Mutational analysis of a nanobody designed against a DUF4406 protein

The target was a DUF4406 domain-containing protein from Bacteroidales, with the sequence: MVVYISLPITGFPLAEAKRKAEAVKVEIASHGHDVITPFDVCPEENMPYSYYMGKDIMALLECDAVYFLHGWEKSKGCLLEYSAARIYGKRTMFEKTQRKDVEKKQDKVEEQSIKR

The starting nanobody, numbered sequentially rather than by an antibody scheme, was: QVQLQESGGGLVQAGGSLRLSCAASGGISGITYMGWFRQAPGKEREFVAASNLRENSTYYADSVRGRFTISRDNAKNTVYLEMNSLKPEDTAVYYCAALKLTPLSGGVLRAEVFWGQGTQVTVSS

Folding the sequences together gives this model.
Amino acid sequence: MVVYISLPITGFPLAEAKRKAEAVKVEIASHGHDVITPFDVCPEENMPYSYYMGKDIMALLECDAVYFLHGWEKSKGCLLEYSAARIYGKRTMFEKTQRKDVEKKQDKVEEQSIKR
Amino acid sequence: QVQLQESGGGLVQAGGSLRLSCAASGGISGITYMGWFRQAPGKEREFVAASNLRENSTYYADSVRGRFTISRDNAKNTVYLEMNSLKPEDTAVYYCAALKLTPLSGGVLRAEVFWGQGTQVTVSS
């Protein structure tokens, strides 16, 4: 498959986003998939956001699948890419969260505390 | 065709250290990354560490960051994984991998992957 990697970039240190994209690129490629990141689509710097987003959407629509990294739900770019993937029938895959179920455990305790 | 030979696995107590080696031979031209993956019994193979051979950069899985160090000796076409502060959860077969990423149109990278045979690392409590 050709897999497009969708990750939050705006509002994050650029070096961290690039580092994360490279690690995921290695992981996806290790399964024998062809791979593309936003940084591979547009290596150019200092372009308007619309330039990057437009190029990224074009690349996504030519891919077979989209792999969404942690934090994608809070990123406008990733949400747009998710919508495009859903509308145009791309397979969607998600990076697994490593967060423990502390929130679920806390909700359960609170639920038991207020039970009547 | 690229051939990878791992060595350095073994049995070690928790808190201990091991150094894995992976020597590459054959058609190594165009290899972009060399790195390590691991597979514990009943689990999927997971990424551990990689070195980008063209940019001299290194990448680590979060579970090993700060404990493991990947390095290389370009003269010998060898990468090393120094594993410190080992935990029982690090027990796995460790595989060396070489990835050739070839640019296609539109920024797509075609992937070719070459695997070693694996070396067992066992960390006892």

All structures and binding outcomes described here are predictions from modelled interfaces, not measurements.

The first variant, L99I+V108I, altered two CDR3 residues: Leu99 lay against Val26 and Ala29 of a target helix, and Val108 against the target's strand residues Val2 and Ile36. The modelled interface improved, and the variant became the incumbent, the design on which further mutations were made. Both isoleucines kept their predecessors' partners. They may have filled these hydrophobic patches more closely, although neither could be credited alone.

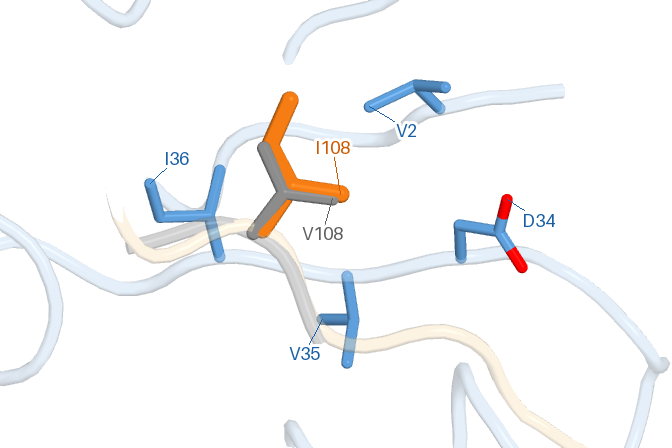
V108I near target Val2, Asp34, Val35 and Ile36, with the old side chain in gray, the new one in orange and target residues in blue. Throughout, dashed lines are the polar contacts of just the one model drawn; the text follows the consensus of the predictions, so the two can differ.

V113I enlarged a CDR3 valine that rested on Ser30 of the target helix. The mutation was predicted to diminish binding and was not kept. Ile113 still touched Ser30, but a salt bridge between binder Glu44 and target Lys96 disappeared, suggesting that the extra bulk shifted the nanobody.

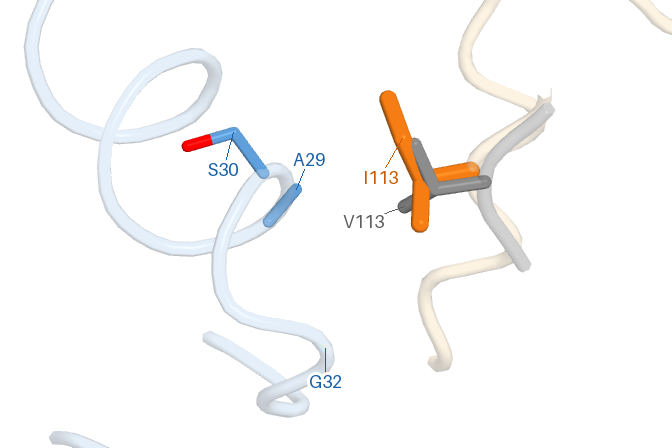
V113I beside target Ala29, Ser30 and Gly32.

R110K exchanged one positive residue for another in CDR3, where Arg110 lay against the target's strand residue Asp34. Predicted binding was essentially unchanged, so arginine stayed. Lysine made the same contact, and either long, basic side chain apparently suited this acidic neighbour.

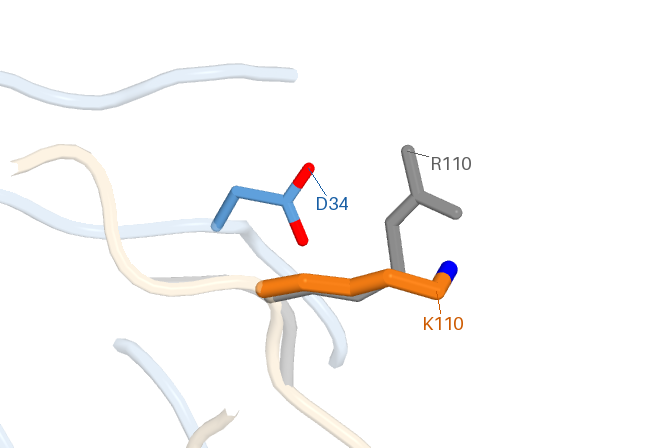
R110K next to target Asp34.

L109F+A111S changed the flanking CDR3 residues. Leu109 touched target Lys25 and Val35 and shared a backbone hydrogen bond with the latter, while Ala111 touched target Ala29 and bonded to Asp34 through its own backbone. The modelled interaction got weaker, and the pair was dropped. Ser111 kept alanine's contacts and added a hydrogen bond to the backbone of target His33. Phe109 preserved the backbone bond but leaned on target Asp40 instead of Lys25 and Val35. Losing leucine's packing may have outweighed the new bond, though the two effects were not separated.

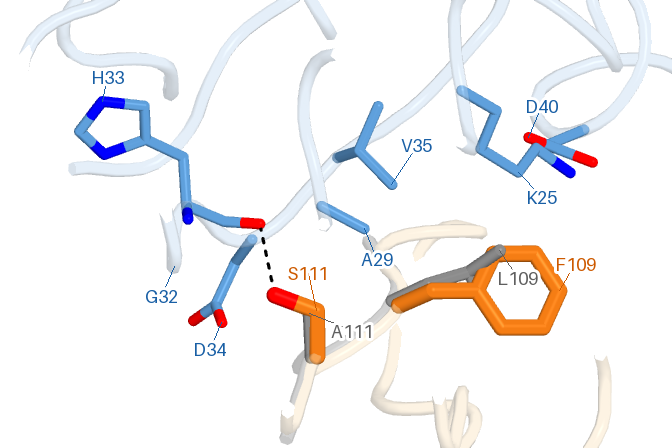
L109F+A111S among target Lys25, Ala29, His33, Asp34, Val35 and Asp40.

In L109W+V113R, larger residues replaced the leucine beside target Lys25 and Val35 and the valine beside target Ser30. The modelled interface deteriorated sharply, leaving the incumbent in place. Trp109 retained the backbone bond but, like phenylalanine, turned to target Asp40, with which it formed a hydrogen bond. Arg113 bonded to the backbone of Ser30 and reached target His31 and Gly32. These polar gains plausibly failed to repay the loss of compact aliphatic packing.

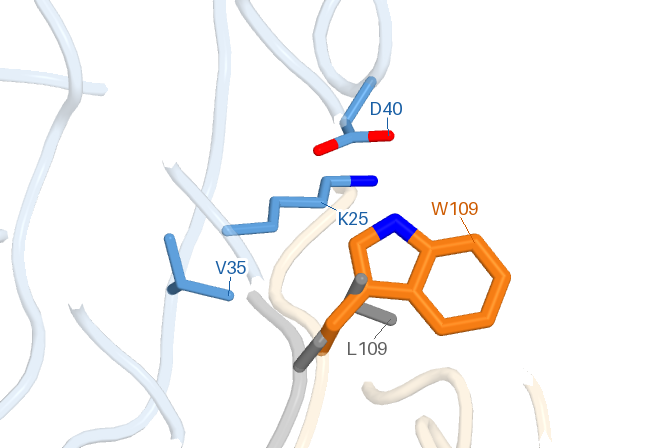
L109W with target Lys25, Val35 and Asp40.

T58I replaced a CDR2 threonine that had no persistent contact with the target. The modelled interaction stayed about as strong, and the mutation was not adopted. Isoleucine found no lasting partner either, which probably explained the indifference.

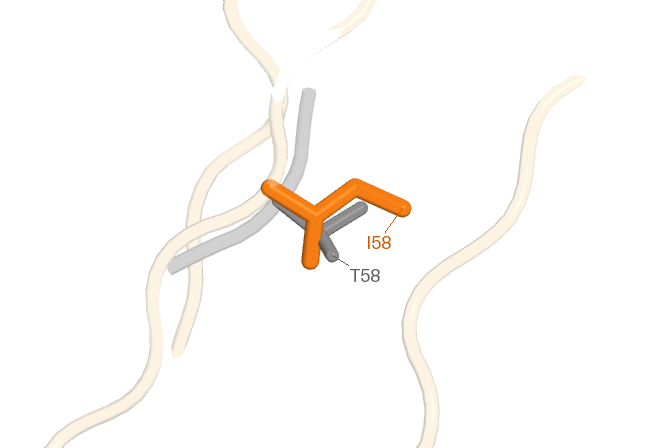
T58I, with no target residue near enough to be drawn.

Y33W+A50Q involved two residues covering target Val26: Ala50 in CDR2, and Tyr33 in CDR1, which also formed a hydrogen bond to target Glu22. This variant was expected to be a much weaker binder and was discarded. It could not be placed reliably on the target, so its contacts were unknown. Removal of the tyrosine hydroxyl and crowding of the helix by two larger side chains were both possible causes.

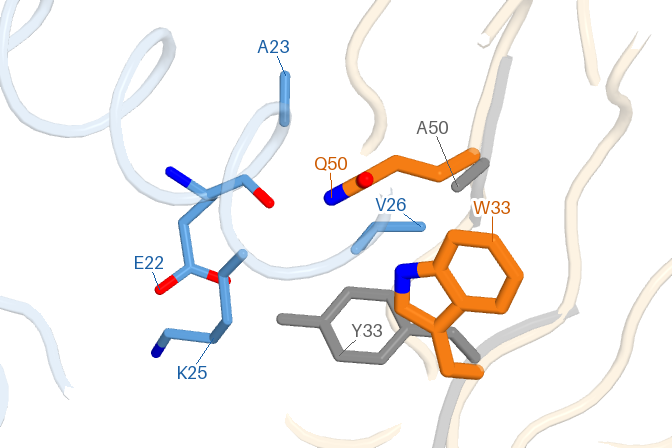
Y33W+A50Q superimposed on the earlier design's pose, with target Glu22, Ala23, Lys25 and Val26.

Within CDR3, L101I+G107R altered a leucine that touched target Lys25 and a glycine that only grazed target Val35, Ile36 and Asp40. The pair was predicted to diminish binding greatly, and the incumbent stood. No dependable binding geometry emerged. Arginine may have lacked room or disturbed a loop shape that needed glycine, but the altered branching at position 101 could also have contributed.

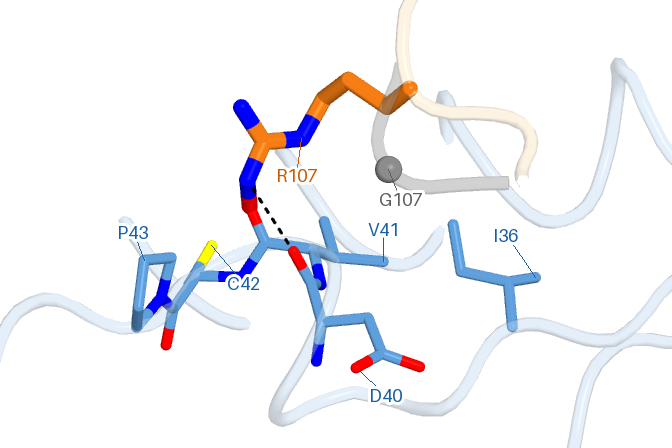
G107R near target Ile36, Asp40, Val41, Cys42 and Pro43.

I108L moved the branch point of the CDR3 side chain lying on target Val2 and Ile36. The modelled interaction weakened, so isoleucine was retained. Leu108 touched Ile36 and Asp34 but no longer Val2, and the bridge from binder Glu44 to target Lys96 was lost. Since the two residues are isomers, shape appeared to matter here beyond hydrophobicity.

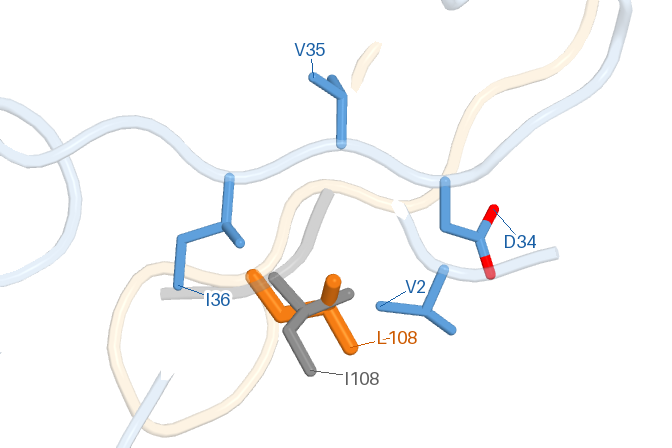
I108L against target Val2, Asp34, Val35 and Ile36.

I108A+A111S shortened that same isoleucine and added a hydroxyl to the alanine beside target Ala29 and Asp34. A weaker binder was predicted, and neither mutation was kept. Ala108 reached only Ile36, Ser111 again bonded to the backbone of target His33, and the binder's Glu44 again lost its salt bridge. As with leucine, giving up target Val2 was a plausible cost, although serine might have shared the responsibility.

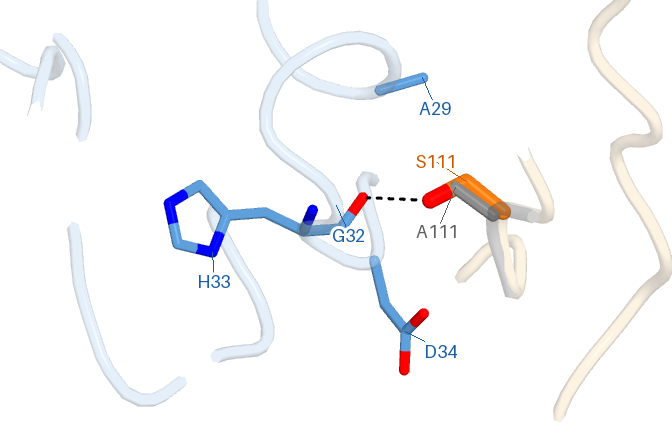
A111S beside target Ala29, Gly32, His33 and Asp34.

A50S added a hydroxyl to the CDR2 alanine facing target Val26. The modelled interface deteriorated, and alanine remained. Serine still touched Val26 but gained no hydrogen bond to the target, so the likely penalty was a polar group held against a nonpolar surface.

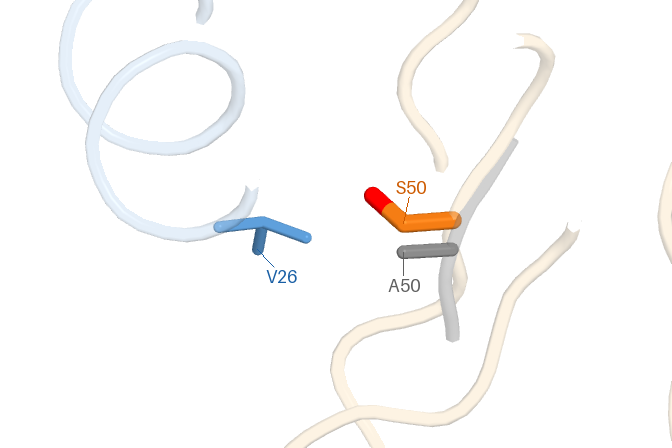
A50S facing target Val26.

I28L+R54I changed a CDR1 residue and a CDR2 residue, neither in sustained contact with the target. Together the mutations were predicted to boost binding, and both entered the incumbent. Neither new side chain engaged the target steadily. Elsewhere, the binder's framework residue Phe47 gained a contact with target Glu27, while its Glu44 lost the bridge to target Lys96, which was therefore apparently dispensable. The contacts did not clearly explain the gain, which may have been indirect.

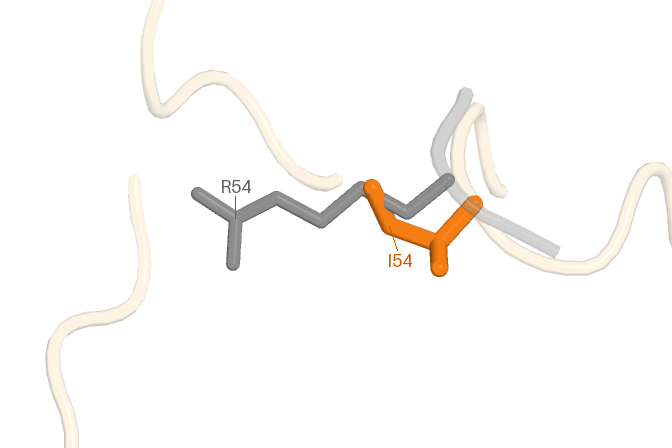
R54I, with no target residue within drawing range.

Y33W+G107D replaced the CDR1 tyrosine that engaged target Glu22 and Val26, along with the CDR3 glycine skirting target Val35, Ile36 and Asp40. The modelled interaction became far weaker, and the variant was set aside. Its position on the target was too uncertain for contacts to be assigned. Tryptophan may have forfeited the bond to Glu22, and aspartate may have been repelled by Asp40 or strained the loop. Neither position had been mutated alone, so the cause remained open.

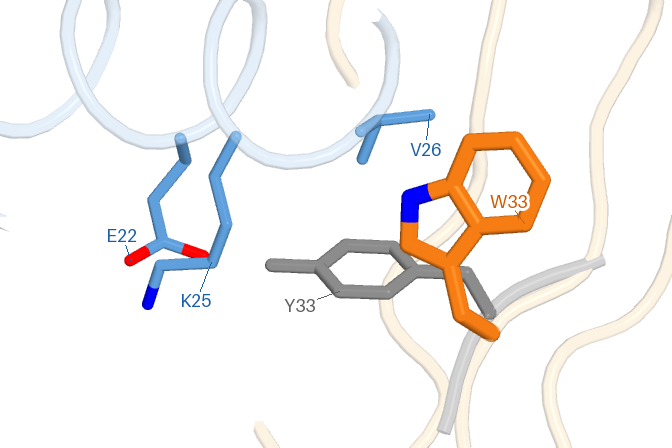
Y33W superimposed on the earlier design's pose, with target Glu22, Lys25 and Val26.

A111P put proline in place of the CDR3 alanine that touched target Ala29 and made a backbone hydrogen bond to target Asp34. The modelled interaction got stronger, making this the incumbent. Proline, which has no amide hydrogen, gave up that bond, but it kept Ala29 and also nestled against the target's loop residues Gly32 and His33. Binder Ile108 gained contact with Asp34, while binder Phe37 lost target Val26. Broader packing and a stiffer CDR3 probably more than repaid the missing bond.

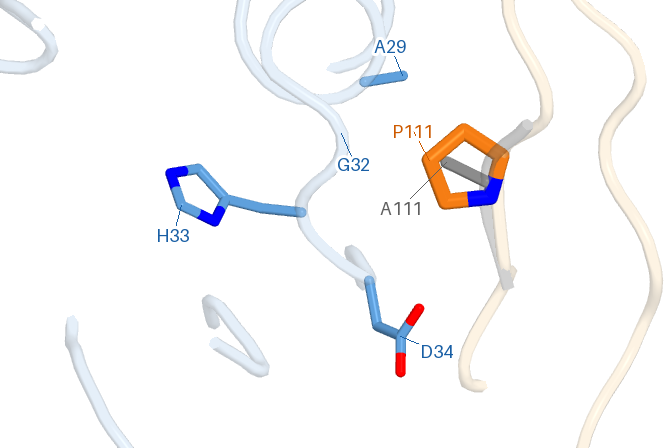
A111P with target Ala29, Gly32, His33 and Asp34.

P111R substituted a long, charged side chain for the ring resting on target Ala29, Gly32 and His33. The result was expected to be a far weaker binder, so proline stayed. Arg111 kept those partners, bonded to the backbone of Gly32, and made both a backbone hydrogen bond and a salt bridge with target Asp34. Binder Phe37 and Ile99 regained target Val26, and binder Leu109 regained its packing against Val35. However, binder Ile108 parted from Asp34 and Ile36, and binder Val113 from Ser30. Those losses, together with greater loop flexibility, may have outweighed the added interactions.

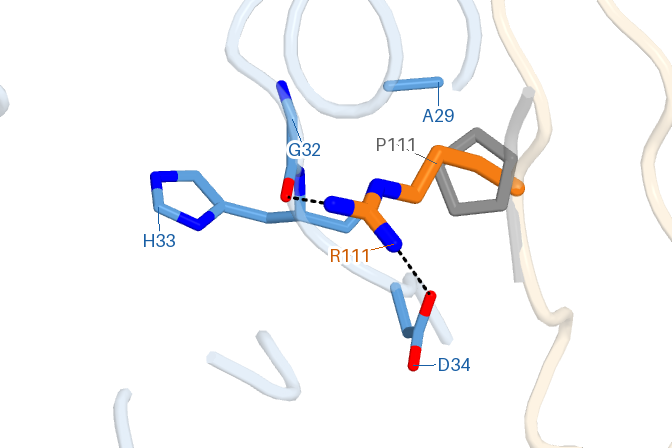
P111R with target Ala29, Gly32, His33 and Asp34.

The best design overall was I28L+R54I+L99I+V108I+A111P. Its interface was modelled with confidence, and it was predicted to bind far more strongly than the starting nanobody. Its sequence was: QVQLQESGGGLVQAGGSLRLSCAASGGLSGITYMGWFRQAPGKEREFVAASNLIENSTYYADSVRGRFTISRDNAKNTVYLEMNSLKPEDTAVYYCAAIKLTPLSGGILRPEVFWGQGTQVTVSS

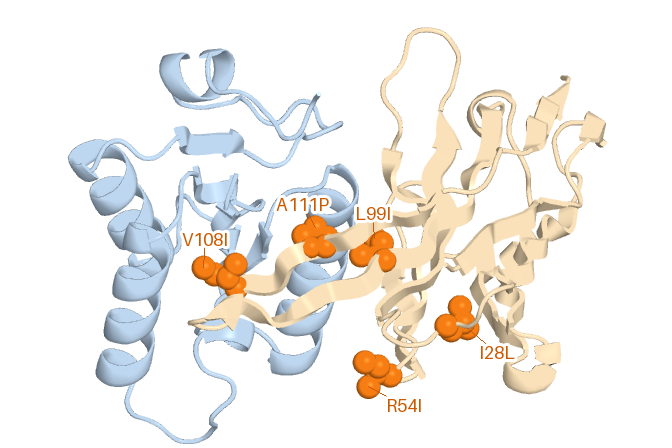
The whole final complex, with the target in pale blue, the binder in pale orange and side chains that differ from the start as orange spheres.

The predictions favoured a binder that covered both the target helix and the adjoining strand. On the helix, binder Tyr33, Phe47 and a small, nonpolar Ala50 surrounded target Val26, with Tyr33 also bonding to Glu22. Binder Tyr59 lay across target Arg19, Glu22 and Ala23, while binder Phe37, Ile99, Val113 and Trp115 gathered around target Ser30. Of these aromatic residues, only Tyr33 was varied. Along the strand and nearby loop, the preferred CDR3 had a β-branched hydrophobic residue at 108 reaching target Val2 and Ile36, leucine at 109 pairing its backbone with Val35, arginine or lysine at 110 beside Asp34, and proline at 111 against Ala29, Gly32 and His33. Away from the contact surface, binder Leu28 and Ile54 were favoured as a pair.

The predictions disfavoured a polar residue at binder position 50, leucine at 108, arginine at 111 and enlargement of Val113. On the less certain evidence of paired mutations, they also argued against aromatic residues at 109, tryptophan at 33 and charged replacements for Gly107. Overall, they favoured compact, closely fitting nonpolar side chains over extra hydrogen bonds or salt bridges gained at the expense of existing packing.